Mutating a minibinder against the copper-sensing repressor CsoR

The target is the bacterial copper-sensing transcriptional repressor CsoR.

Target sequence: MTHEDKQLINLLKTSKGQIDGILKMIENDRYCVDISKQILAVQSMLKKANLRILEGHINSCVKEAFSEGKGDEKVSEVIDILGKYIK

Starting binder sequence: GPPSEEQQEAQIEFLTLLVRILEEHEDLTKEEAKALFLVVFKKSGNAEKLGFSPKQIEQFRNILEGVDTDSPAFKEAMEKAEKIYDAATQ

Predicted starting complex, target first:
């Protein structure tokens, strides 16, 4: 397991723990704006995890795909995902 | 036509740099993220030099849709994006 894989797993584990925390806030009738802010924090962490996956995908799968004649398809997939975070 | 090997490497470098900056700058507004995309794209040589296909160019246009490049807010976003780019490429 590489250092980057470990960082990704930790981001996802932290996100899971934050979701468990949100469930407890709901059980305790916490203020809805506080709950909403915690949901936004989880979304930001999942975005970071997804971007790290994309970086790994570019450096391994897209490079290999060009040598196999499938690079344009894989590049288009990366652009599509990036568009969801920028647009 | 398909991109040359030089264009393939430039596309990979463009996408890698953009993803890395977005990962490091989680709190950009959508306008700032669009400005960052445009800065990285122009600094990398634009569509024809990078060899992107017509479909991929249309994907880029969709990403930048609704941008008012003359607005003061977008000019500020471009200035921020240029500073981020310079810091990331030193």

All structures and effects described here are computed predictions about the binding interface, not measurements.

What does L15P/F52L do, given that binder L15 in helix 1 rests against target I58, V75 and V78, and loop residue F52 against V75? The predicted effect is strongly negative, and the binder can no longer be placed on the target with confidence. Proline probably disrupts the helix while removing a hydrophobic contact, though this round cannot separate the two mutations.

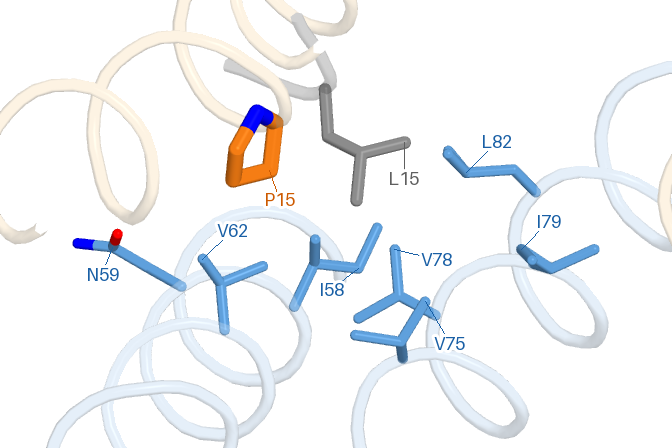
L15P, with the old side chain in gray, the new one in orange and target residues, including I58, V75 and V78, in blue. In every panel, a dashed line is a polar contact in that particular model; the text counts only contacts that most of the models share.

What if L15K alone replaces that leucine beside target I58, V75 and V78? Again the predicted effect is strongly negative, with no reliable model of the complex. Lysine suits a helix, so the likely problem is burying a charge among nonpolar side chains.

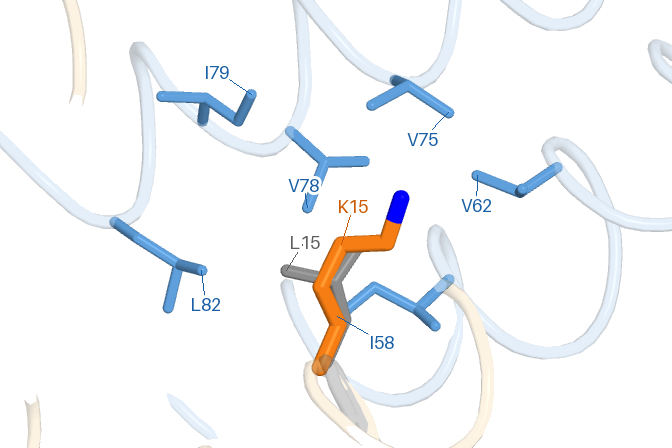
L15K among target I58, V62, V75, V78, I79 and L82.

How does Q11R fare, at a helix 1 glutamine that only grazes target F66 and V75? Its predicted effect is negative. The arginine forms a salt bridge with target D72 and leans on V75, but binder P3 loses target F66. An exposed charge pair may be worth too little to pay for that rearrangement.

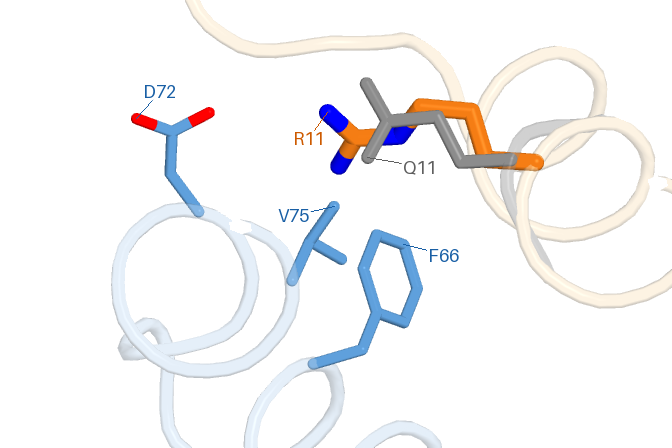
Q11R with target F66, D72 and V75.

Binder E23 in helix 1 touches target K48 and L51, pairs with R52 and lies near the like-charged E55, while K34 in helix 2 touches target I86. What comes of E23D/K34E? The predicted effect is neutral. The shorter D23 forms its salt bridge with target K48 instead, and E34 hardly reaches I86. One charge pair may simply substitute for another, and the starting design remains the parent sequence.

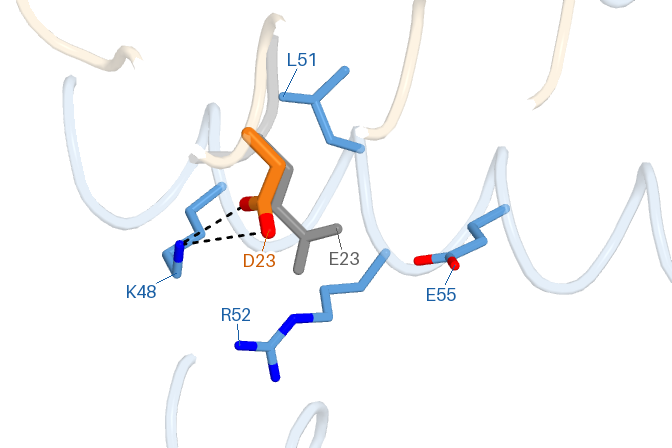
E23D near target K48, L51, R52 and E55.

What about L22M, where the helix 1 leucine contacts target I86? The predicted effect is positive, and L22M joins the parent sequence. Methionine keeps I86 and also reaches target L82, although binder I12 loses target V62. The longer, more flexible side chain plausibly fits this hydrophobic surface better than branched leucine.

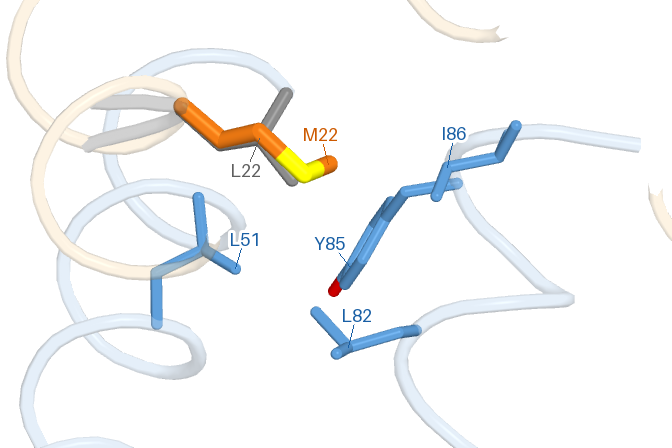
L22M beside target L51, L82, Y85 and I86.

Does P3R matter, at a proline in the binder's opening loop that sits against target F66? The predicted effect is neutral, so the mutation is not kept. Arginine retains F66 and adds a salt bridge to target D72, which probably contributes little where water competes for both charges.

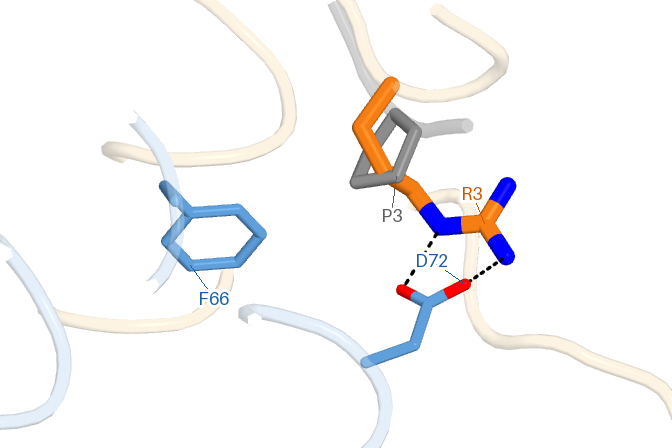
P3R with target F66 and D72.

Binder Q8 in helix 1 lies against target F66, and loop residue F52 against target V75. What follows from Q8R/F52Y? Here the predicted effect is negative. R8 moves to target A65, hydrogen bonding to its backbone, and Y52 only brushes V75 and I79. Binder P3 and I12 also lose F66, though E5 picks it up. Looser nonpolar packing may be responsible, but neither mutation can be singled out.

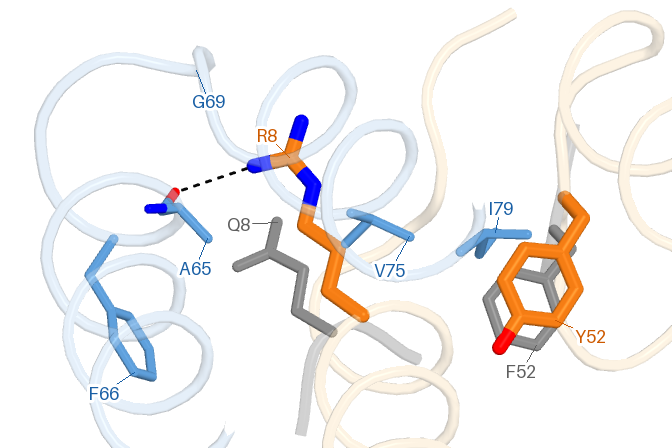
Q8R/F52Y with target A65, F66, V75 and I79.

And K30Y/F52W, which changes that same neighbor of target V75 along with a helix 2 lysine that touches target Y85 and K87 and hydrogen bonds to the K87 backbone? The pair has a neutral predicted effect and is set aside. Y30 keeps contact with K87 but loses the hydrogen bond and Y85, while W52 still covers V75. There appears to be room for larger aromatic side chains at these positions, without a net gain.

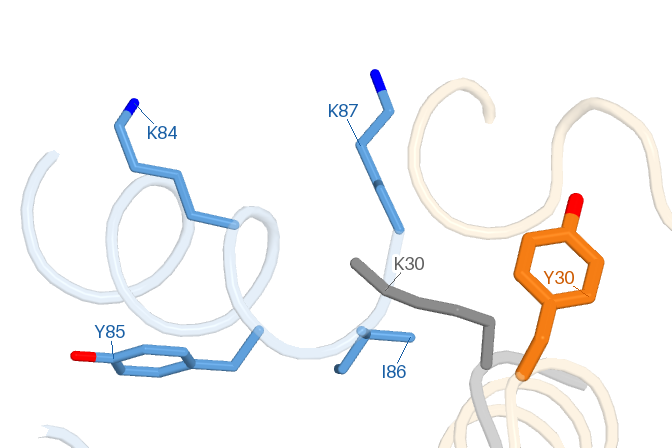
K30Y near target K84, Y85, I86 and K87.

What happens with I12L/I63N, when binder I12 in helix 1 meets target K63 and F66, and I63 in helix 3 meets target G83 and I86? The predicted effect is negative. L12 adds target V62, and N63 adds K87 and a hydrogen bond to the I79 backbone. Meanwhile, binder L15 loses target I58 and M22 loses I86. Those losses, or a polar amide on a nonpolar patch, may outweigh the additions.

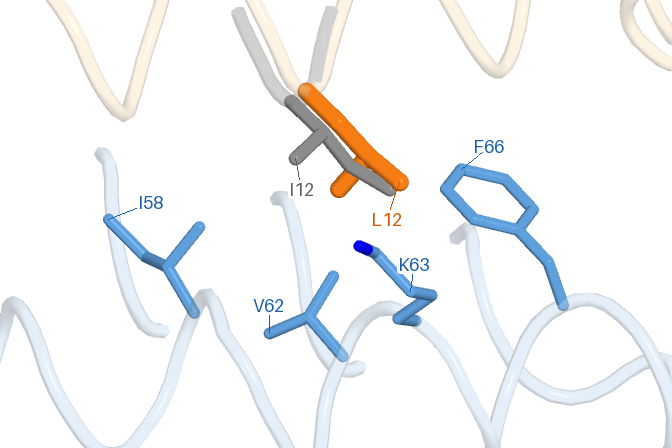
I12L among target I58, V62, K63 and F66.

How does the binder respond to E23S, which removes the helix 1 glutamate touching target K48 and L51 and paired with R52? The predicted effect is neutral, and E23 stays. Serine contacts only L51. Losing the salt bridge may be offset by relief from repulsion with target E55, and the earlier aspartate variant also suggests that the R52 pairing is dispensable.

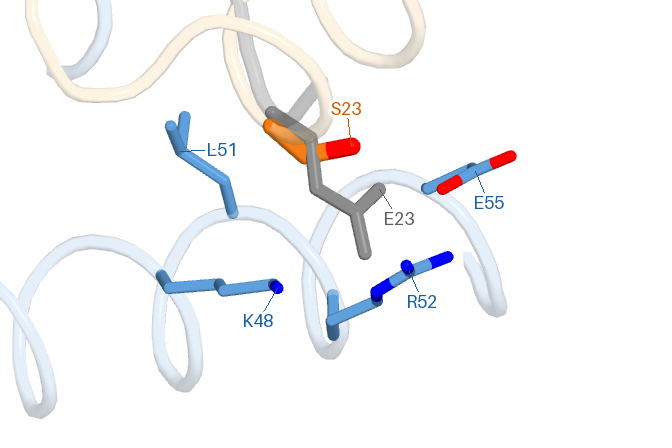
E23S with target K48, L51, R52 and E55.

What does Q8L/K34M bring, where binder Q8 touches target F66 and binder K34 touches target I86 and K87? A negative effect is predicted. L8 stays on F66, but M34 has no lasting contact with the target. Binder E9 gains a salt bridge to target K63, while L15 slips from target I58 and V75. That slip is a plausible cause, though either mutation could produce it.

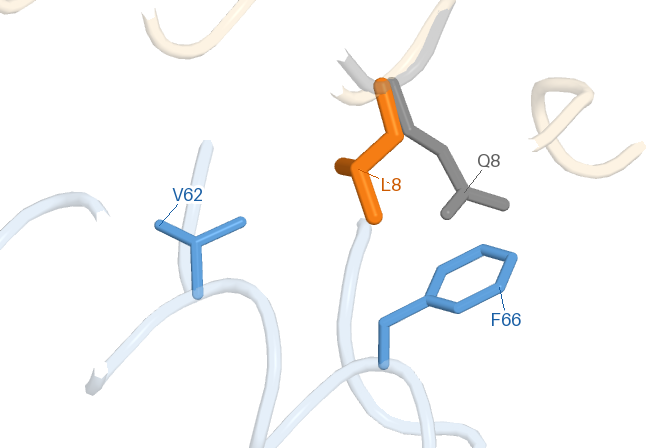
Q8L beside target V62 and F66.

Binder T16 in helix 1 just skims target I58 and N59, and F52 rests on target V75. Where does T16V/F52W lead? The predicted effect is negative. V16 settles against I58, W52 holds V75, and binder L18 gains target L82, so the contacts do not explain the result. F52W appeared earlier in a neutral pair, which casts suspicion on T16V without isolating it.

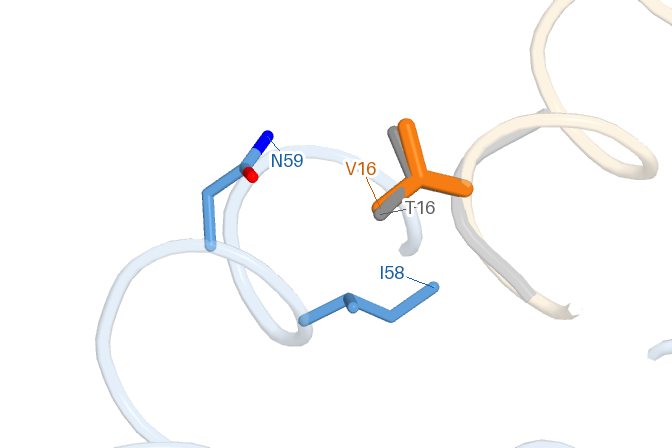
T16V next to target I58 and N59.

In helix 3, binder Q59 hydrogen bonds to target S76 and D80, and both Q59 and F60 touch target I79. What is the result of Q59K/F60V? The predicted effect is neutral, leaving the parent sequence unchanged. K59 trades the hydrogen bonds for a salt bridge with D80. V60 loses touch with the target, but binder F52 shifts from V75 onto I79, perhaps compensating for the missing ring.

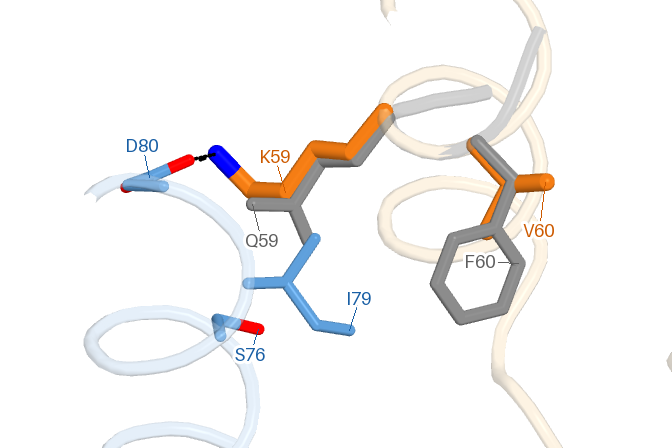
Q59K/F60V with target S76, I79 and D80.

What of H25N, at a binder loop position with no persistent target contact? Its predicted effect is neutral, and it is not carried forward. Asparagine makes no stable contact either, presumably because the position lies outside the interface.

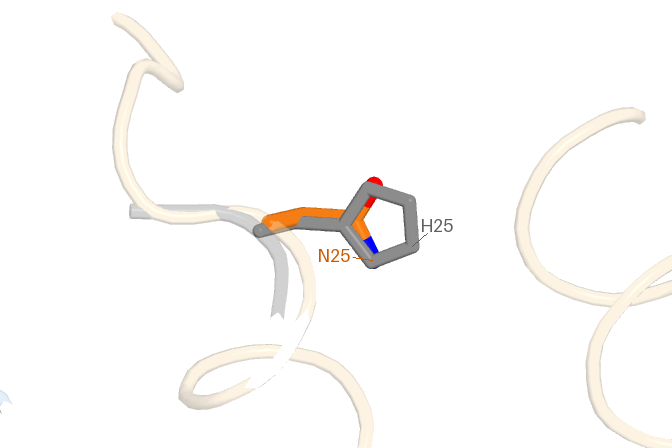
H25N, with no target residue close enough to be drawn.

Binder V19 in helix 1 contacts target L51, L54, E55 and L82, while F37 in helix 2 only grazes target I86. How does V19A/F37L turn out? The predicted effect is positive, and both mutations enter the parent sequence. A19 touches only E55, and L37 stays clear of the target. Elsewhere, binder I12 shifts from target F66 to N59 and V62, L18 gains L82, L15 loses V75, and R20 loses its salt bridge to E55. Smaller side chains may let helix 1 seat more comfortably, but the credit belongs to the pair.

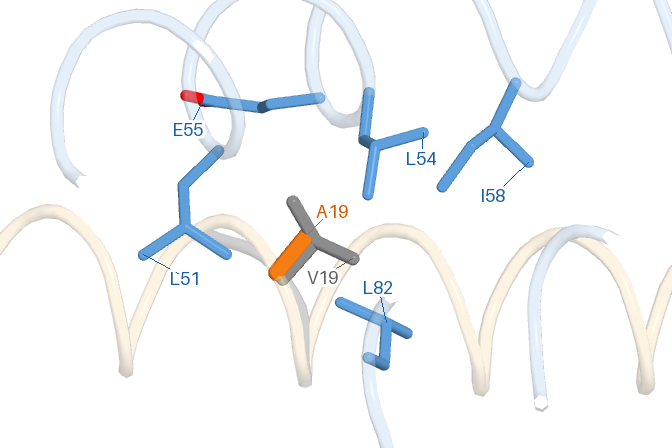
V19A among target L51, L54, E55, I58 and L82.

What changes with N62H, at a helix 3 asparagine that scarcely reaches target K87? The predicted effect is neutral, so N62 remains. Histidine makes fuller contact with K87, but leaning on a flexible lysine at the end of the target chain probably offers little.

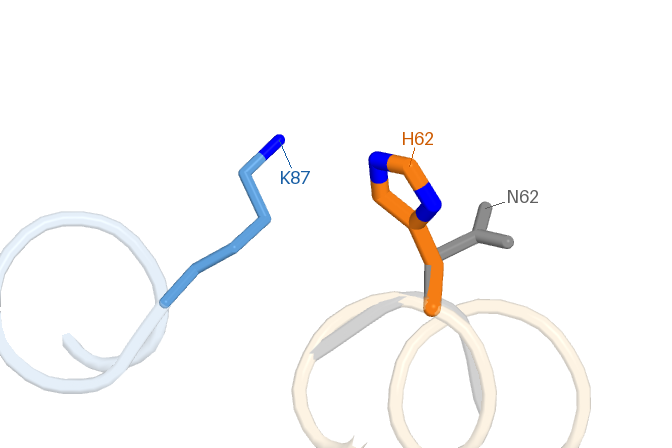
N62H beside target K87.

How about R20F, where the helix 1 arginine now lies against target E55 without a salt bridge? This mutation has a negative predicted effect. Phenylalanine also touches E55, while binder E23 loses its packing against target K48. A nonpolar ring is likely a poorer neighbor for an acidic side chain than a positively charged arginine.

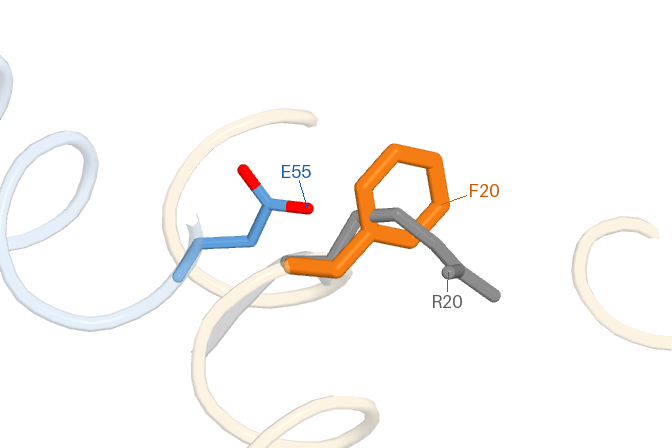
R20F next to target E55.

Binder P3 sits against target F66, and M22 now against target L51, Y85 and I86. What does P3S/M22Y do? The predicted effect is strongly negative. S3 leaves the target, although binder P2 takes over F66. Y22 keeps L51 and I86 but not Y85, and neighboring E23 swaps its bonds to target K48 for a salt bridge with R52. A rigid, bulky ring may fit poorly where methionine can bend, though P3S could share the blame.

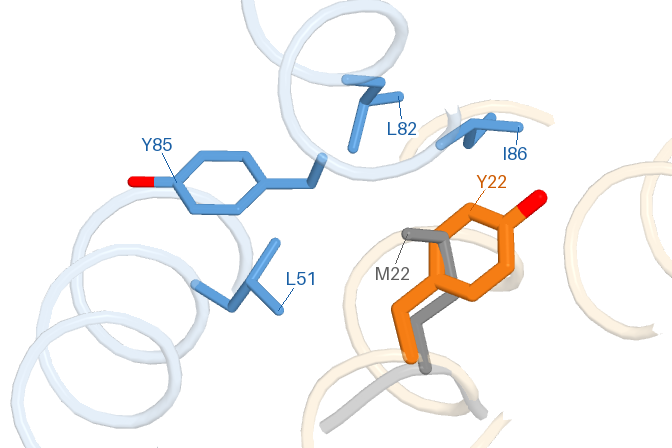
M22Y with target L51, L82, Y85 and I86.

What if E9A removes the helix 1 glutamate that forms a salt bridge with target K63? The predicted effect is neutral, and E9 is retained. Alanine makes no lasting target contact, which suggests that this charge pair adds little.

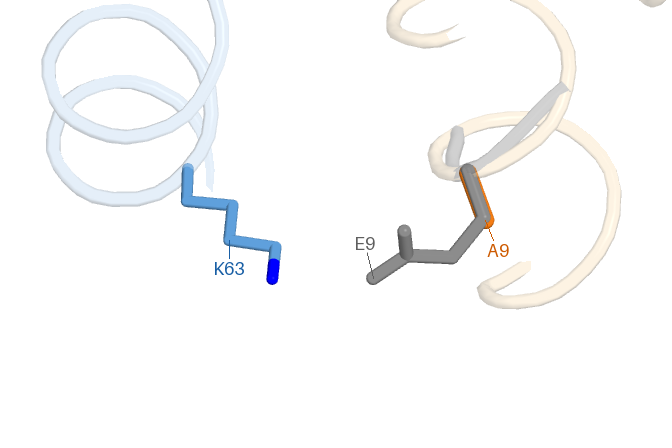
E9A near target K63.

Which design comes out best overall? It carries V19A/L22M/F37L, and relative to the starting design the combined predicted effect is strongly positive, with a confidently modelled interface.

Final binder sequence: GPPSEEQQEAQIEFLTLLARIMEEHEDLTKEEAKALLLVVFKKSGNAEKLGFSPKQIEQFRNILEGVDTDSPAFKEAMEKAEKIYDAATQ

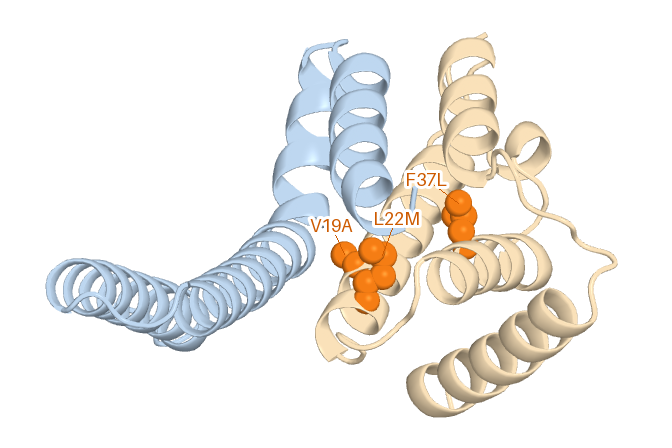
The whole final complex, with the target in pale blue, the binder in pale orange and the side chains of V19A/L22M/F37L as orange spheres.

So what does CsoR want from a binder? The predictions favor well-fitted nonpolar side chains along its hydrophobic helical surface. In binder helix 1, that means leucine at 15 against target I58 and V78, and flexible methionine at 22 against L51, Y85 and I86, supported by binder I12 and L18. They also favor a small alanine at 19 together with leucine at 37. In the final model, binder F52, F60 and I63 cover the target stretch from V75 to I86, while Q56 and Q59 hydrogen bond around target S76, though none of these is tested alone.

Charge pairs appear to count for less. Adding a salt bridge to target D72 brings no predicted gain, and removing those made by binder E9 or E23 costs little, although arginine is favored over phenylalanine at 20 beside target E55. Above all, the predictions argue against lysine at binder position 15. With the caution that paired mutations require, they also disfavor proline at 15, tyrosine at 22 and asparagine at 63, as well as changes that pull binder L15 away from target I58.